The target is a CARD domain-containing protein from Obtectomera.

Target sequence: MAMTVDVCACLSQHKSTLLRELCDTNVLDVLVKKGLFSVNDLEVITSASGNEKCNYFIEVVSKQSGVKLQELCAVLNNECPKLAKELMNDRRKYVINGK

Starting binder: SSLAEMELKLMLLGLMLMIMQAIKQGVKVKSVSVRVGRDKNGNLVLNFEIEFEDGEVLVNSMELSVSKKEARKMAKEAKKDLEEFVKSVSSN

Structure prediction before any mutation:
Amino acid sequence: MAMTVDVCACLSQHKSTLLRELCDTNVLDVLVKKGLFSVNDLEVITSASGNEKCNYFIEVVSKQSGVKLQELCAVLNNECPKLAKELMNDRRKYVINGK
Amino acid sequence: SSLAEMELKLMLLGLMLMIMQAIKQGVKVKSVSVRVGRDKNGNLVLNFEIEFEDGEVLVNSMELSVSKKEARKMAKEAKKDLEEFVKSVSSN
Repeated sequence: MAMTVDVCACLSQHKSTLLRELCDTNVLDVLVKKGLFSVNDLEVITSASGNEKCNYFIEVVSKQSGVKLQELCAVLNNECPKLAKELMNDRRKYVINGK
Repeated sequence: SSLAEMELKLMLLGLMLMIMQAIKQGVKVKSVSVRVGRDKNGNLVLNFEIEFEDGEVLVNSMELSVSKKEARKMAKEAKKDLEEFVKSVSSN
């Protein structure tokens, strides 16, 4: 049986952790330095509160090219350890057919 | 611009994060497949399959609200992006 995974739901299930990582780490600054986010993106996300902060972040992510998604993935994996840990724990939810 | 393109980018990021985590655990990707299909309600879907060398298969689908022609274009581009990502993270 194949399991269907909604990518938005995957990040949305971890919004509280994403919010804490956005507040507690340098991830946004690193994303701006690497050209993945603009200074305006940083200003909008920083000024937003609660779920709006996470929603704006997700929206900017959704606009990235495939090459930039690769770089963004590397940044998230390095700068957002709690989020990366939670996604690692969720990896098994997407493995199917008894292997 | 389109909702389908936005959903595709989020799907790709989620898959890339999961692939990255698997590779960090020493598991390598064997193959990538992205296909256009239909669900039980007749909706166009994009079906993702990531096979790992330890025998695990990551399967994912996203519903599409675009033409079949556009869906095939999206599938080709998504497969290319995932394959380039796998090559990037596997080449050290």

Every structure here, and every gain or loss in binding, comes from computation, with nothing measured.

## Mutant 1: A22L

We begin in the binder's first helix with A22L, which is predicted to be helpful. The alanine only grazes target R91, whereas leucine rests against target M88, and binder M18 now meets M88 too. The longer side chain probably reaches a hydrophobic surface that alanine cannot. This mutant becomes the working design.

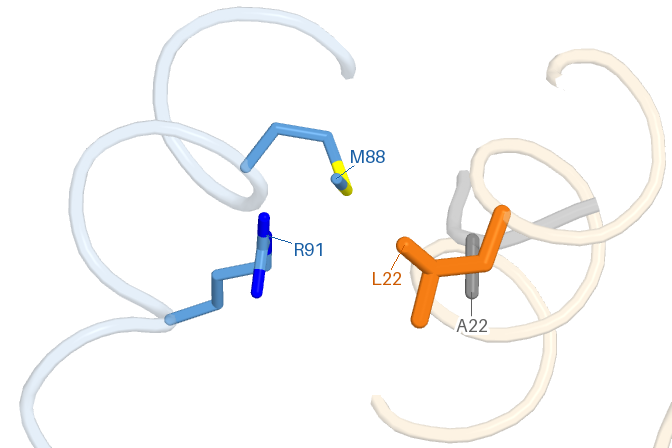
A22L beside target M88 and R91, with the old side chain gray, the new one orange and target residues blue. Only one of the repeated predictions is pictured each time, with dashes for its possible hydrogen bonds; a bond that most other predictions lack is treated as absent in the text.

## Mutant 2: N60D

N60D, in the binder's third strand, is expected to hurt badly. The asparagine lies against target C8; with aspartate, the binder has no reliable modelled placement. Aspartate keeps the size but adds a negative charge and gives up a hydrogen-bond donor. Either could matter, though the contacts cannot tell us which. We keep N60.

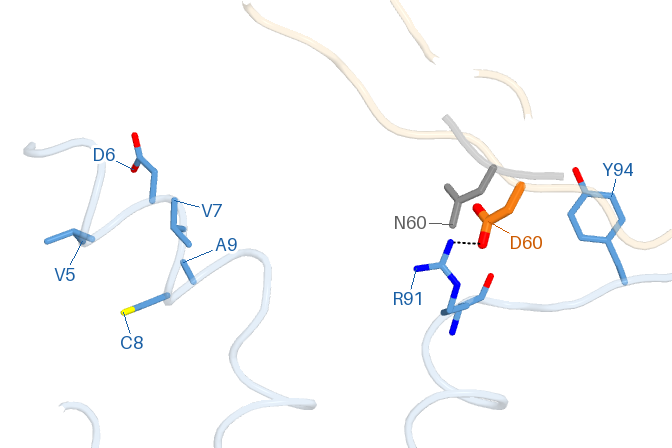
N60D with target V5 through A9, R91 and Y94.

## Mutant 3: L17M

Back in the first helix, L17M outperforms the working design in silico. Leucine touches target C73, L76, N77 and L87. Methionine keeps those partners, reaches L83 and adds a backbone hydrogen bond to N77, although binder K9 loses its bond to the backbone of target Q64. A flexible, unbranched chain seems to settle better into this largely hydrophobic patch. We carry M17 forward.

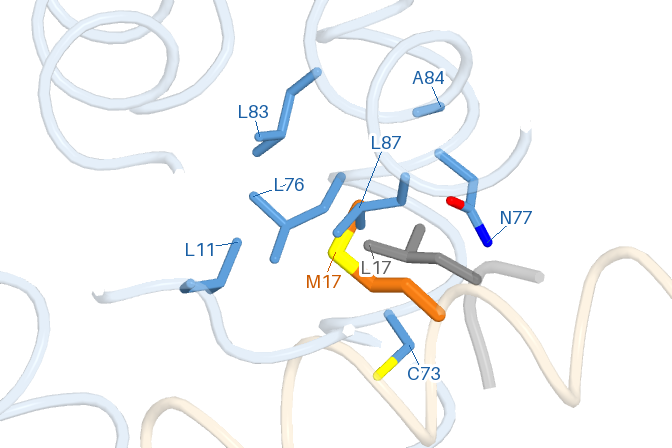
L17M among target residues including C73, L76, N77, L83 and L87.

## Mutant 4: M11K

M11K, in the same helix, is predicted to be harmless, with no real gain. Methionine leans on target C10, while lysine merely brushes A9, and nearby contacts are both made and lost. Tolerance of a charge suggests that this position lies at the rim of the interface. M11 stays.

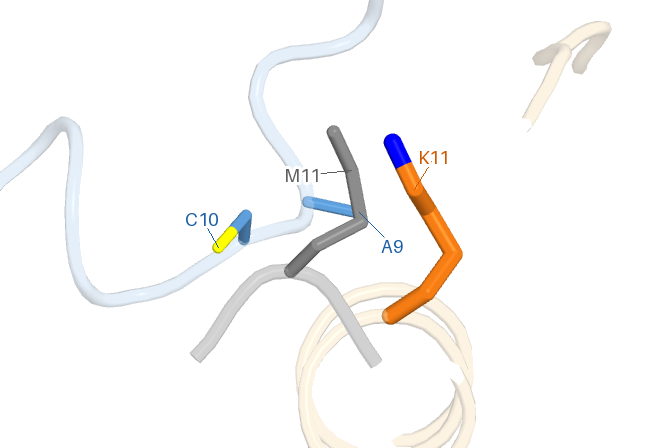
M11K near target A9 and C10.

## Mutant 5: M11Q

With M11Q, the prediction again comes out about level. Glutamine preserves the contact with target C10, although binder S88 loses a hydrogen bond to target Q70. Hydrophobic, charged and neutral polar residues now fare alike here, so this side chain probably contributes little. The working design is unchanged.

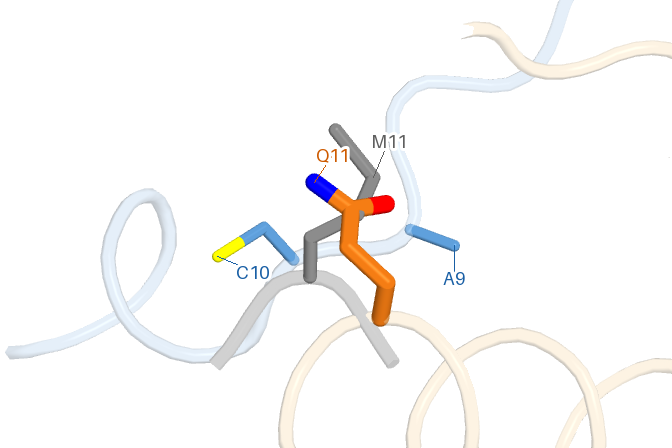
M11Q beside target A9 and C10.

## Mutant 6: V57L

V57L, in the third strand, is expected neither to help nor to hurt. Valine's backbone hydrogen-bonds to the backbone of target M3 and V5, pairing one strand with another. With leucine, the binder shifts, position 57 has no lasting partner, and binder L58 and V59 lose contacts with target V7 and D6. Valine generally suits strands better, but these losses do not explain an even outcome. We retain V57.

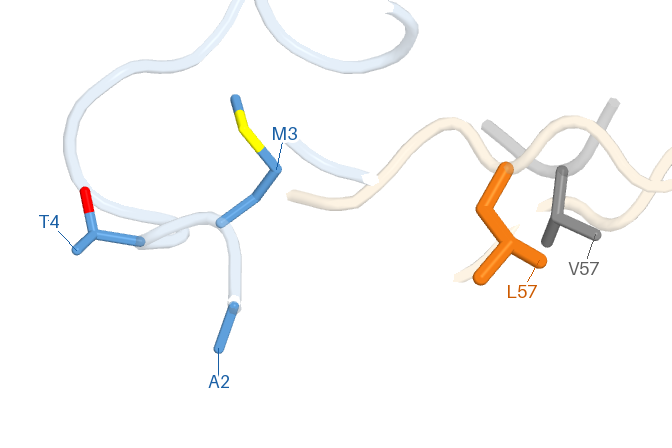
V57L alongside target A2, M3 and T4.

## Mutant 7: K9N

Early in the first helix, K9N comes out ahead in the prediction. In the working design, lysine simply lies against target S62. Asparagine hydrogen-bonds to the backbone of S62 and Q64 and also touches L69, while binder M6 and L10 move into contact with S62. A short amide plausibly suits the exposed backbone where this target helix ends. N9 joins the working design.

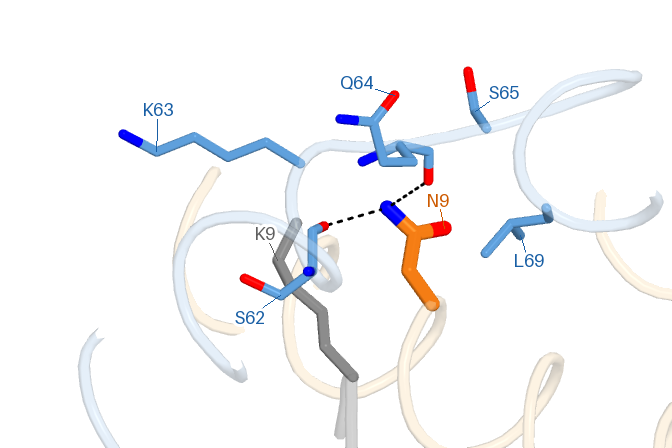
K9N with target S62 through S65 and L69.

## Mutant 8: M17I

M17I underperforms by a wide margin in silico. Isoleucine keeps target A84 and L87 but loses methionine's contacts with C73, L76 and N77, including the backbone hydrogen bond. Binder L15 and M18 also let go of target A9. Since leucine reaches C73 and L76 from here, hydrophobicity alone seems insufficient: isoleucine branches right beside the backbone, which may spoil the fit. We stay with methionine.

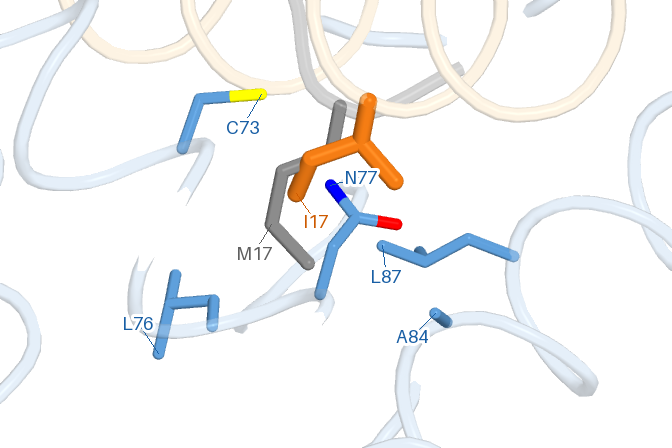
M17I against target C73, L76, N77, A84 and L87.

## Mutant 9: F85R

Moving to the binder's second helix, F85R is predicted to be very harmful. Phenylalanine covers target Q70 and C73. Arginine meets L69 instead, the binder changes position, and contacts made by its M6, N9 and L10 drop away. A long, charged side chain is probably a poor fit beside the hydrophobic center of the interface. The replacement is discarded.

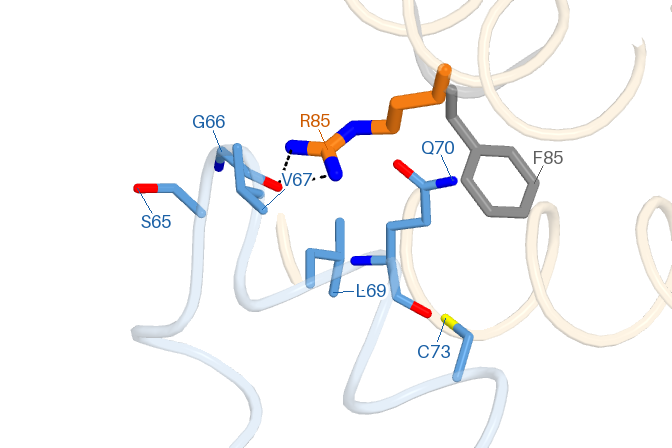
F85R near target residues including L69, Q70 and C73.

## Mutant 10: N9L

N9L falls behind the working design in the prediction. Leucine touches target I58 and S62, but asparagine's hydrogen bonds to the backbone of S62 and Q64 are gone, and the binder sits differently. Leucine is similar in size, yet its side chain cannot hydrogen-bond. Together with the lysine result, this suggests that the site favors a group both compact and polar. N9 remains.

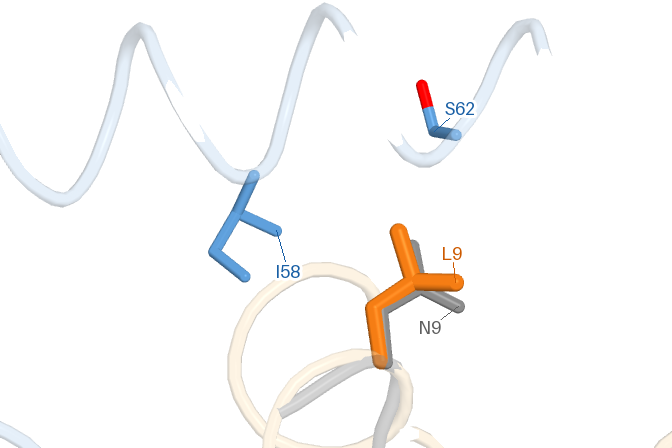
N9L with target I58 and S62, the old binder superimposed on the new pose.

## Mutant 11: G55A

In the third strand, G55A makes no appreciable difference in silico. Glycine forms a backbone hydrogen bond with target M3, whereas alanine only skims A2 and M3. Binder N9 also loses touch with target L69. This end of the strand pairing may be loose enough to give way at little cost. We keep the glycine.

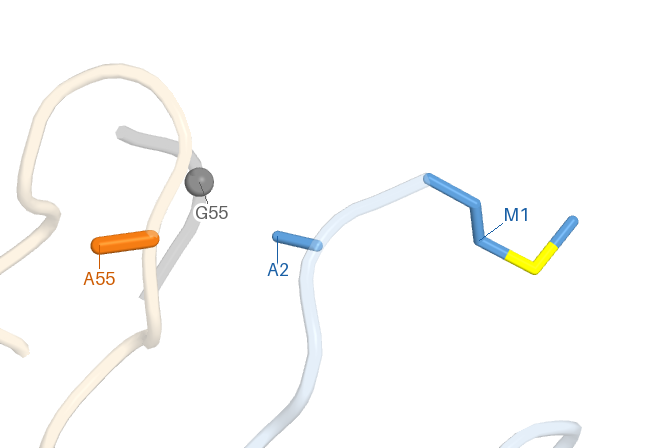
G55A next to target M1 and A2.

## Mutant 12: F85L

F85L is predicted to be harmless, though no improvement. Leucine keeps phenylalanine's contact with target Q70 but not with C73, and binder N9 parts from target L69. Set beside the arginine mutant, this implies that the position needs hydrophobic character more than an aromatic ring. The working design retains F85.

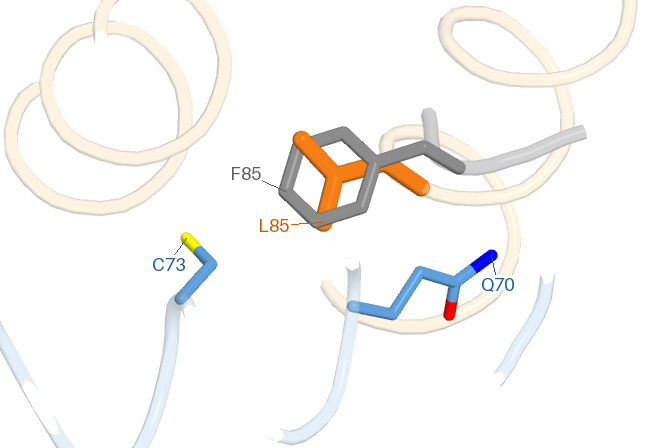
F85L facing target Q70 and C73.

## Mutant 13: L58I

The third-strand replacement L58I performs about as well as the working design in silico. Leucine rests on target V5, while isoleucine lies against R91, and the contact between binder N9 and target L69 lapses. The two hydrophobic shapes appear to trade one partner for another with little consequence. We leave L58 in place.

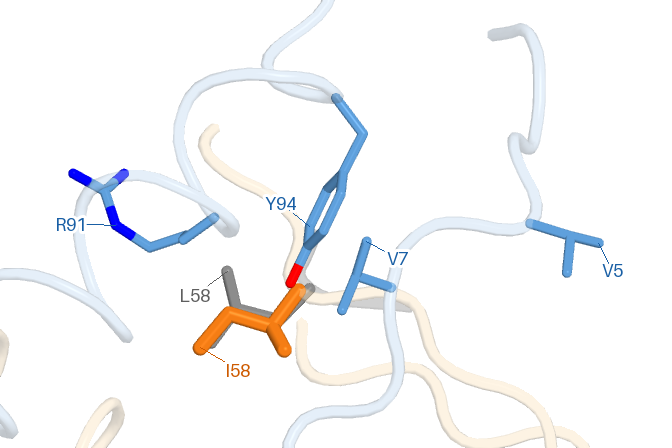
L58I among target V5, V7, R91 and Y94.

## Mutant 14: M16S

M16S, in the middle of the first helix, is expected to hurt severely. Methionine spans target L69 and C73, and with serine the model finds no dependable way to seat the binder. A small polar side chain would presumably leave that hydrophobic surface uncovered, and serine is also less favorable in a helix. M16 is kept.

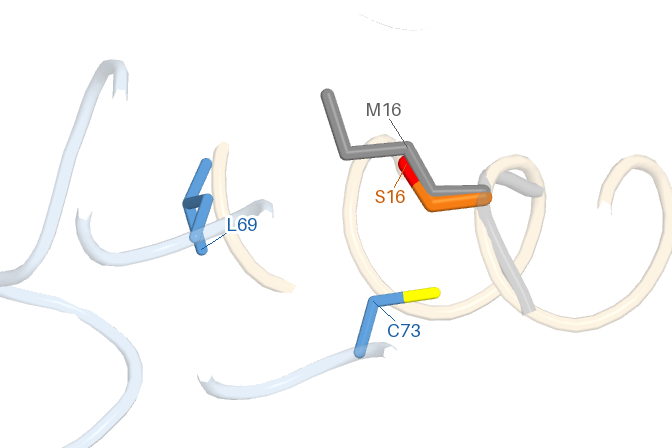
M16S with target L69 and C73, the mutant superimposed on the earlier design's pose.

## Mutant 15: E56R

Reversing a charge in the third strand, E56R comes out roughly even in the prediction. Glutamate touches target V5 and forms a salt bridge with R91, while arginine holds no persistent contact with the target. The salt bridge evidently adds little in the model, perhaps because water competes for such charges. We continue with E56.

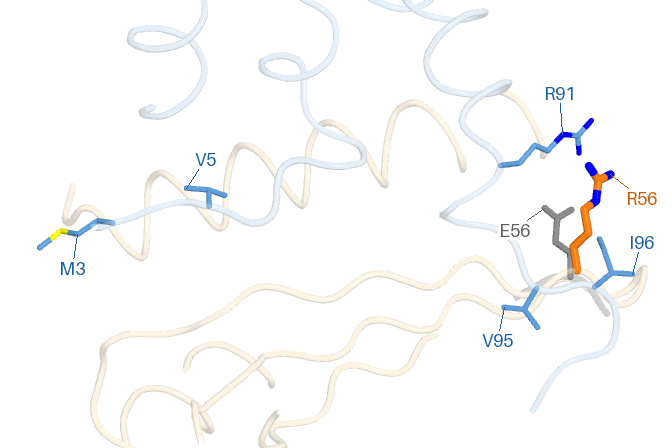
E56R near target M3, V5, R91, V95 and I96.

## Mutant 16: L13Q

L13Q, in the first helix, lands far behind in the prediction. Leucine nestles among target L11, L72, C73 and L76; with glutamine, no trustworthy arrangement of the complex emerges. The likely problem is burying a polar amide among nonpolar side chains that offer it little hydrogen bonding. We keep L13.

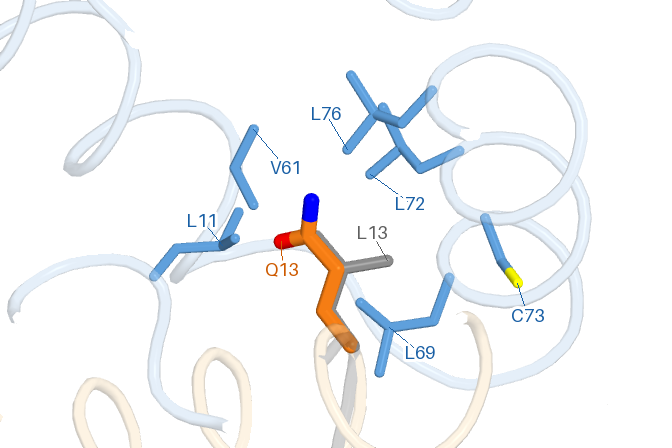
L13Q among target L11, V61, L69, L72, C73 and L76, the mutant superimposed on the earlier design's pose.

## What this target wants

The best design overall carries A22L, L17M and K9N. It far outperforms the starting binder in silico, and its interface is modelled with confidence.

Final binder: SSLAEMELNLMLLGLMMMIMQLIKQGVKVKSVSVRVGRDKNGNLVLNFEIEFEDGEVLVNSMELSVSKKEARKMAKEAKKDLEEFVKSVSSN

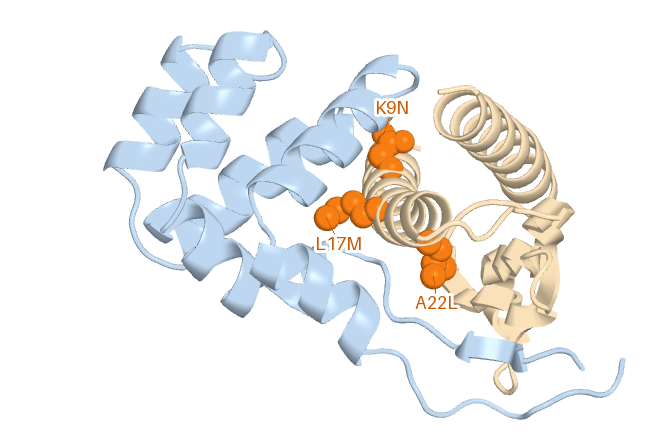
The whole final complex, with the target pale blue, the binder pale orange and side chains that differ from the start as orange spheres.

The predictions favor a hydrophobic face on the binder's first helix, laid against the target's helices. Binder L13 fills the patch around target L11, L72 and L76, and M16 covers L69 and C73. At binder position 17, flexible methionine is preferred to leucine and strongly preferred to isoleucine. At 22, leucine supplies the reach to target M88. At 9, the preference is for a short amide that can hydrogen-bond to the target backbone at S62 and Q64. From the second helix, either phenylalanine or leucine serves at 85, near target Q70.

The binder's third strand pairs with target M3 through V7. The replacements tried at binder positions 55 through 58, like those at helix position 11, change little in the prediction, but position 60 favors asparagine over aspartate.

What the predictions advise avoiding is a small or polar side chain like serine at 16, glutamine in the hydrophobic patch at 13, branching beside the backbone at 17, arginine at 85, a negative charge at 60, and a nonpolar substitute for the amide at 9.